The binder covers a mostly helical surface on a bacterial tautomerase family protein. Two helical stretches present alanines, leucines and a cysteine, alongside acidic residues on the first and amide side chains on the second. The binder is an antibody Fv, and numbering runs sequentially along each chain shown.

Target: MPTAAIEIRRKYSREEETALIDAVQAAMIAALKVPHCTTMIRLFVHEPHRFVGPPDKGDQYTLVSIDCFIGRSVETKRALYQAIVQNLGLCGVPADHIKVVMREAPRENWAIRGGIPASDVALEYDVNI

Starting design: VH: QVQLVQSGAEVKKPGSSVKVSCKASGYTGSIYFNSWVRQAPGQGLEYLGIIRGLFGTVNYNEKFKGRVTITADKSTSTAYMELSSLRSEDTAVYYCARIWFSFKNYLSNEFVWGQGTMVTVSS VL: DVVMTQSPLSLPVTLGQPASISCRSSQSLLNAYGYNLLYWFQQRPGQSPRRLIYEASNRDSGVPDRFSGSGSGTDFTLKISRVEAEDVGVYYCMQILQAPHTFGQGTKLEIK

Predicted starting complex, target first:
Amino acid sequence: MPTAAIEIRRKYSREEETALIDAVQAAMIAALKVPHCTTMIRLFVHEPHRFVGPPDKGDQYTLVSIDCFIGRSVETKRALYQAIVQNLGLCGVPADHIKVVMREAPRENWAIRGGIPASDVALEYDVNI
Amino acid sequence: QVQLVQSGAEVKKPGSSVKVSCKASGYTGSIYFNSWVRQAPGQGLEYLGIIRGLFGTVNYNEKFKGRVTITADKSTSTAYMELSSLRSEDTAVYYCARIWFSFKNYLSNEFVWGQGTMVTVSS
Amino acid sequence: DVVMTQSPLSLPVTLGQPASISCRSSQSLLNAYGYNLLYWFQQRPGQSPRRLIYEASNRDSGVPDRFSGSGSGTDFTLKISRVEAEDVGVYYCMQILQAPHTFGQGTKLEIK
Repeated sequence: MPTAAIEIRRKYSREEETALIDAVQAAMIAALKVPHCTTMIRLFVHEPHRFVGPPDKGDQYTLVSIDCFIGRSVETKRALYQAIVQNLGLCGVPADHIKVVMREAPRENWAIRGGIPASDVALEYDVNI
Repeated sequence: QVQLVQSGAEVKKPGSSVKVSCKASGYTGSIYFNSWVRQAPGQGLEYLGIIRGLFGTVNYNEKFKGRVTITADKSTSTAYMELSSLRSEDTAVYYCARIWFSFKNYLSNEFVWGQGTMVTVSS
Repeated sequence: DVVMTQSPLSLPVTLGQPASISCRSSQSLLNAYGYNLLYWFQQRPGQSPRRLIYEASNRDSGVPDRFSGSGSGTDFTLKISRVEAEDVGVYYCMQILQAPHTFGQGTKLEIK
């Protein structure tokens, strides 16, 4: 169930956009120990004037916003942030141009399978890692 | 099978520049580093820098910053390394090497070296 | 920069006997995925380096099974169970966790 939004302020090719999405998805699977089919990644391309980064950062500035269930340890979160930075770095995004924000919610704040609270559904993975 | 073929040996005078090419052939994934490494006679391996094939982002060894320029041409699958202000201590074999990655495996799949390019700097 | 330290730097070995080479890094080489980003290379006289071991313990394709790698974090070992004449050369460890990528000083293996 973890989801991510990738927000960027420059145009990339389709191949480059696919690499950014794949980089974040692979990092989430590895660090959160979730099946590939349980992640959802969205990419948002902003005009530069609509996404103002820090004054000393260039057009490769990248925001990754993650929504997930409450229960992951600080060690798991640390591993996730590092995996995202490493994978985006393989693509060529500078480490100091990446910000990661995590938002956690209880399982009952998620609705899946046509409106069922996720608290009513058995998971195939462990959240408390 | 992936191969890296480098340009031929060069003899240069002090103060000049050299540009070494490294052409990849065979299957190449889109996520890769192309690294440049040199070896002076009787010495160990010394890293110069890398270029990331997808975005073309370059990182240099600080020791060579200002003298080395690494570039790539995606249309020909060729990476280049140019070293300026040559001195006799720059006499070495210059290697390119390429590491491919797949996010599926979360790691590198393959590492290939070029054959090396001898650069001799003498008066 | 990550400093890579090899020992010994010179390794004379009797043909058919085991050999062991140590590599130590100044910081952990574990990445976020739990892999040790440490390679071992063999350079025979007059040739380009050849990767033997990737991620500390995995043999590359075509590498004889007498070569093995082990270790984690900061301490790594390359072993040759029975040294053959073709094993003469210089062996390097290399980290690729972060730029600049760095090498050990090299270990020259010779038959005595």

All structures and binding effects here are predicted by computation, and none is measured in a laboratory.

At the start, VH I31, F33, F101 and F103 gather around target L90. In CDR-H2, VH L54 and F55 cover the area around target E16 and C91, while VL A32 and Y33 rest near target A83. Each round makes one swap in the parent, the best design so far, and is judged against it.

## Round 1: VH F103K

A first pass on VH F103K predicts weaker binding. In the parent, this CDR-H3 phenylalanine bridges both target helices, touching D22 and A23 on one and N87, L90 and C91 on the other. The lysine variant has no reliable pose. A flexible, charged chain is probably a poor substitute for a ring on this largely nonpolar patch, even with target D22 nearby.

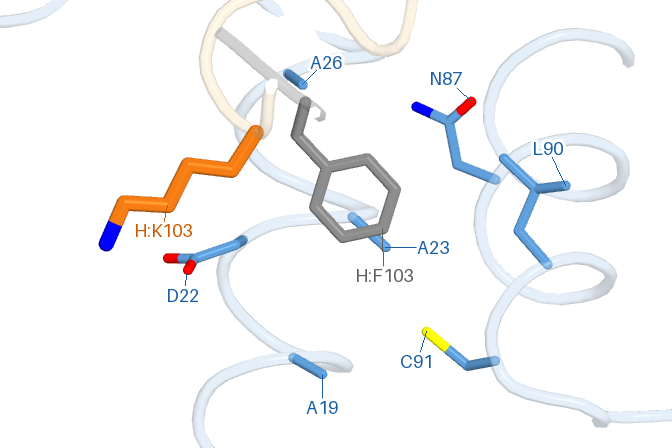
VH F103K, with the old side chain in gray, the new one in orange and target residues, including D22, A23 and L90, in blue. Here and below, any dashes link polar atoms that lie close in one sampled model; the discussion ignores those that don't recur across predictions.

## Round 2: VH F103Y

Calculations indicate that VH F103Y strongly disfavors complex formation. Tyrosine keeps the ring that spans the helices and adds only a hydroxyl, yet the variant cannot be placed with confidence. The site may lack room for that group, or a hydrogen-bond partner to offset burying it.

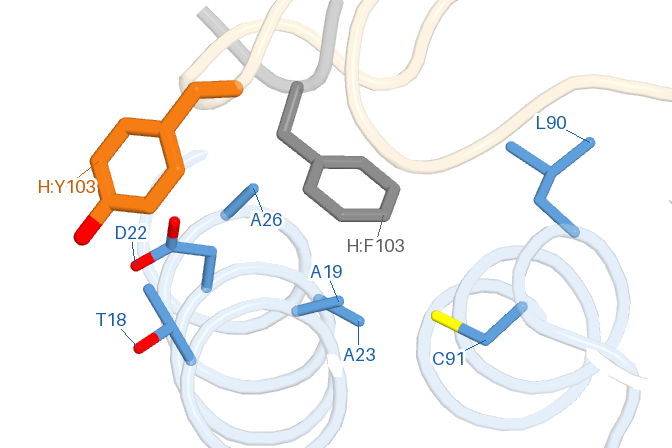
VH F103Y laid onto the parent's pose, near target A19, D22, A23 and L90.

## Round 3: VL N31Y

For the VL N31Y variant, predicted affinity holds about steady. The CDR-L1 asparagine only grazes target Q86, whereas tyrosine lies against Q86 and L90 and hydrogen-bonds to N87. Meanwhile, VL A32 loses its contact with target Q82. The gains and costs may cancel, and the swap is not kept.

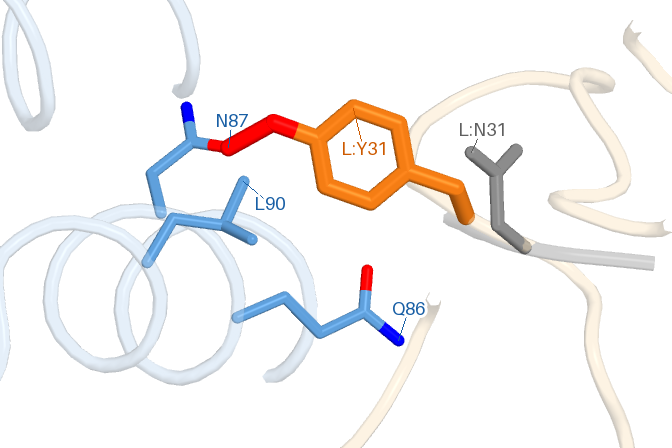
VL N31Y beside target Q86, N87 and L90.

## Round 4: VH L54R

Modelling VH L54R suggests much poorer binding. The CDR-H2 leucine rests against target E15, E16 and C91, and no dependable pose emerges with arginine. Two nearby glutamates might seem to invite a positive charge, but they also have nonpolar stems. Leucine may suit the site by covering these along with the cysteine.

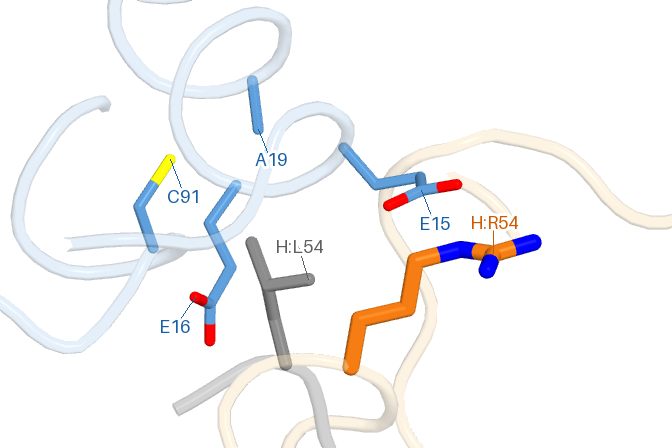
VH L54R with target E15, E16, A19 and C91.

## Round 5: VH I31V

Should the binder carry VH I31V, its affinity is expected to stay about the same. Isoleucine and valine both touch target L90 from this CDR-H1 position, so the extra carbon of isoleucine appears to contribute little. The parent stays as it is.

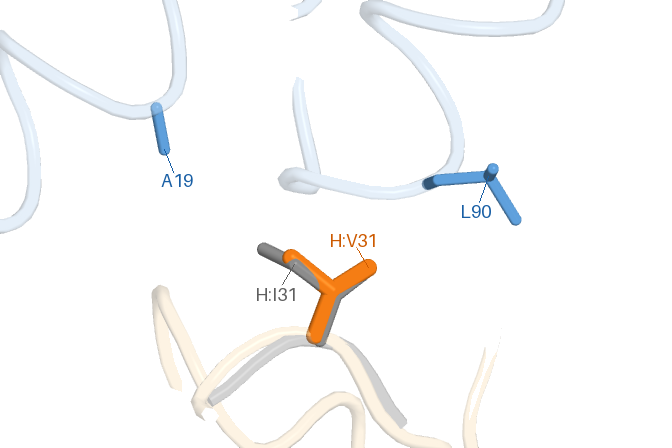
VH I31V near target A19 and L90.

## Round 6: VH F103N

Predicted affinity after VH F103N is reduced. The ring's contacts across both helices give way to an uncertain pose. Asparagine is smaller and polar, and probably cannot cover target A23, L90 and C91 as phenylalanine does.

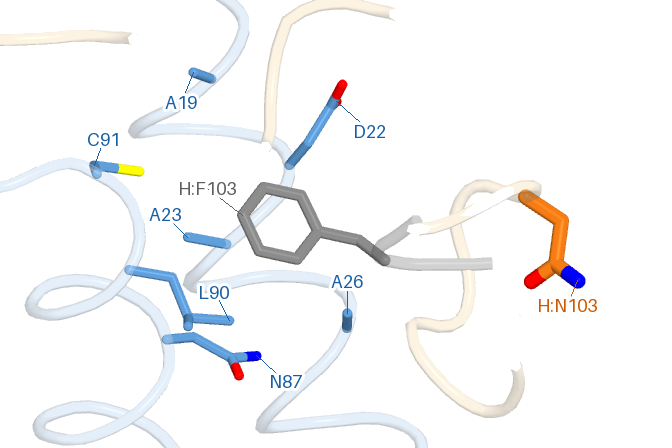
VH F103N laid onto the parent's pose, among target D22, A23, N87 and L90.

## Round 7: VH F103L

In the model, VH F103L seems to hurt binding. Leucine preserves the nonpolar character of the residue bridging the helices, but it too yields no trustworthy pose. Hydrophobicity alone appears insufficient, which points to the reach and flat shape of the ring.

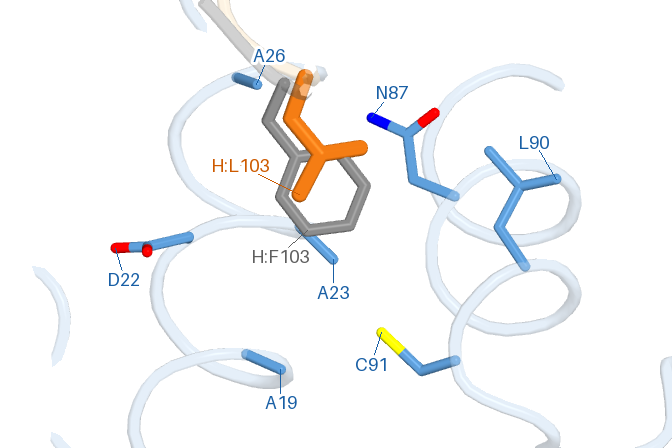
VH F103L with target A23, N87, L90 and C91.

## Round 8: VH I31F

Calculations indicate that VH I31F strongly favors complex formation. Where isoleucine touches only target L90, phenylalanine reaches both L90 and C91. Since valine makes little difference here, the larger ring plausibly fills space that neither branched side chain occupies.

The neighbors adjust too. VH R52 gains a hydrogen bond to the backbone of target L90 and settles against C91 and G92. Contacts lapse between VH L54 and target C91, VH F55 and target G92, and VL A32 and target Q82. This variant becomes the parent.

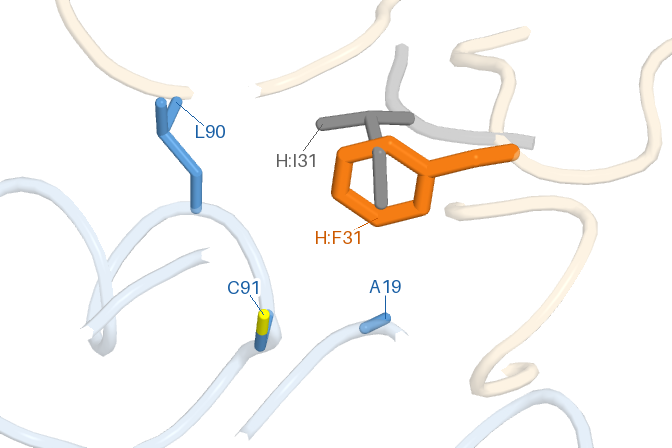
VH I31F beside target A19, L90 and C91.

## Round 9: VH F103R

For the VH F103R variant, computed affinity declines sharply. Arginine replaces the ring lying between target A23 and L90, and its own contacts cannot be assigned reliably. Its tip is flat but charged and strongly hydrated, which likely makes it costly to bury here.

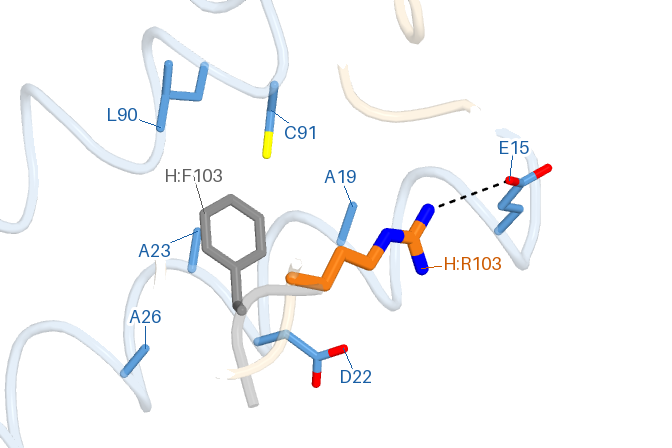
VH F103R near target E15, D22, A23 and L90.

## Round 10: VH F103N

Modelling VH F103N, now on the parent carrying VH I31F, suggests much poorer binding. As in round 6, the bridging ring is gone and the pose is unresolved. The added phenylalanine at VH 31 apparently cannot stand in for it, although both rings touch target L90 and C91 in the parent.

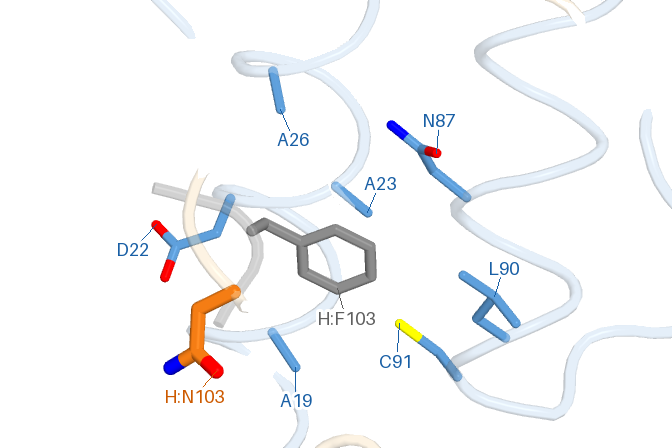
VH F103N with target D22, A23, L90 and C91.

## Round 11: VH F103I

Should the binder carry VH F103I, its affinity is predicted to fall steeply. No reliable pose shows what replaces the phenylalanine's contacts. Isoleucine branches close to the backbone and probably spans the two helices poorly, in keeping with the leucine result.

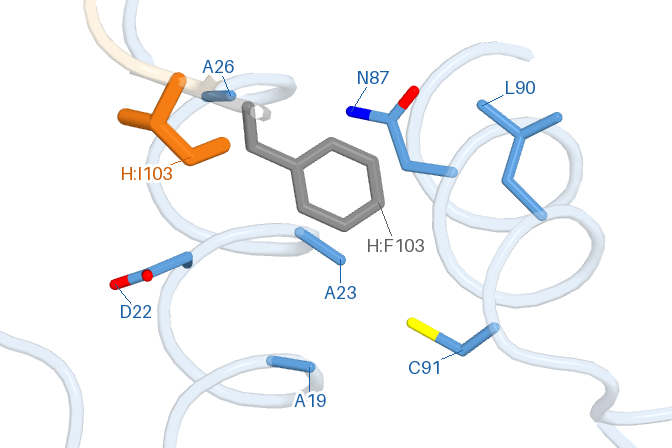
VH F103I among target A23, N87, L90 and C91.

## Round 12: VH R52N

Predicted affinity after VH R52N is improved. The CDR-H2 arginine hydrogen-bonds to the backbone of target G89 and L90 and leans on C91 and G92. Asparagine keeps only the bond to L90, while VH F31 gains contact with target A19 and VH T57 packs against target G92. The shorter, neutral side chain may let its neighbors settle closer while costing less to bury. The swap joins VH I31F in the parent.

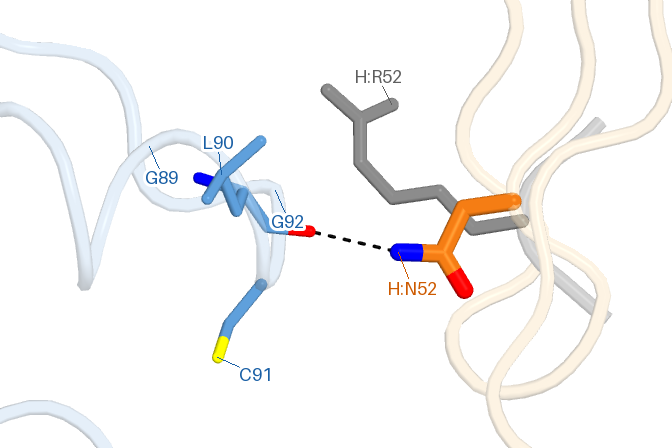
VH R52N beside target G89, L90, C91 and G92.

## Round 13: VL L97Q

A pass on VL L97Q predicts essentially unchanged binding. Leucine and glutamine alike only brush target Q86 from CDR-L3, so this position seems too peripheral for the change in polarity to matter. The swap is not carried forward.

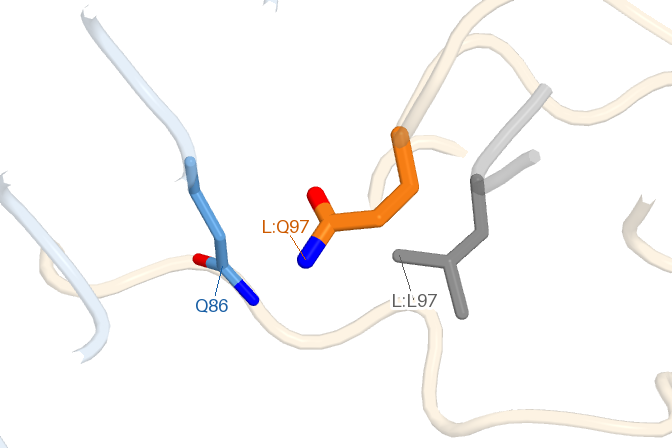
VL L97Q near target Q86.

## Round 14: VH F103E

Calculations indicate that VH F103E disfavors complex formation. Phenylalanine touches both helices, whereas glutamate makes no lasting contact with the target. Its charge probably suits neither the nonpolar patch nor target D22. VH Y106 comes to rest on target A23 and L90, and VH F31 picks up contact with that same leucine, but these shifts do not appear to make up the loss. The parent is retained.

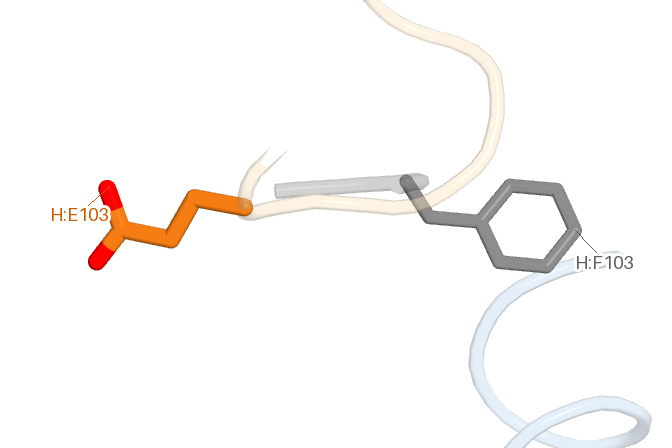
VH F103E, with the parent laid onto the variant's pose.

## The resulting design

The best design carries VH I31F/R52N. It is predicted to bind far better than the start, and its interface is modelled with confidence.

Final design: VH: QVQLVQSGAEVKKPGSSVKVSCKASGYTGSFYFNSWVRQAPGQGLEYLGIINGLFGTVNYNEKFKGRVTITADKSTSTAYMELSSLRSEDTAVYYCARIWFSFKNYLSNEFVWGQGTMVTVSS VL: DVVMTQSPLSLPVTLGQPASISCRSSQSLLNAYGYNLLYWFQQRPGQSPRRLIYEASNRDSGVPDRFSGSGSGTDFTLKISRVEAEDVGVYYCMQILQAPHTFGQGTKLEIK

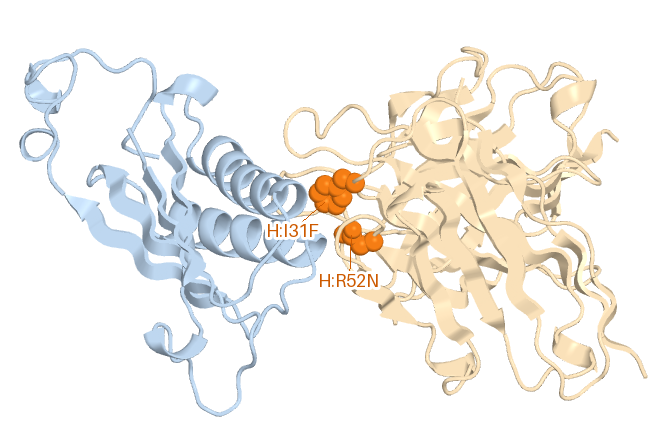
The whole final complex, with the target in pale blue, the binder in pale orange and the VH I31F/R52N side chains as orange spheres.

The predictions favor a cluster of aromatic rings around target L90 and C91. VH F103 bridges the helices, VH F31 covers target A19 and C91, and VH F33 and F101, both untested, lie against target L90. At VH 52, a compact asparagine that keeps the hydrogen bond to the target L90 backbone is preferred to arginine. VH L54 and the untested VH F55 supply nonpolar cover around target E16, with the ring extending to target Y12 and L20.

The predictions argue against replacing VH F103, where every charged, polar or aliphatic substitute tried does worse, as does tyrosine. They also discourage adding positive charge at VH 54 or 103 simply because target acids lie nearby. The swaps at VL 31 and 97, near target Q86, leave predicted affinity about level, so close-fitting VH contacts on the two helices deserve priority.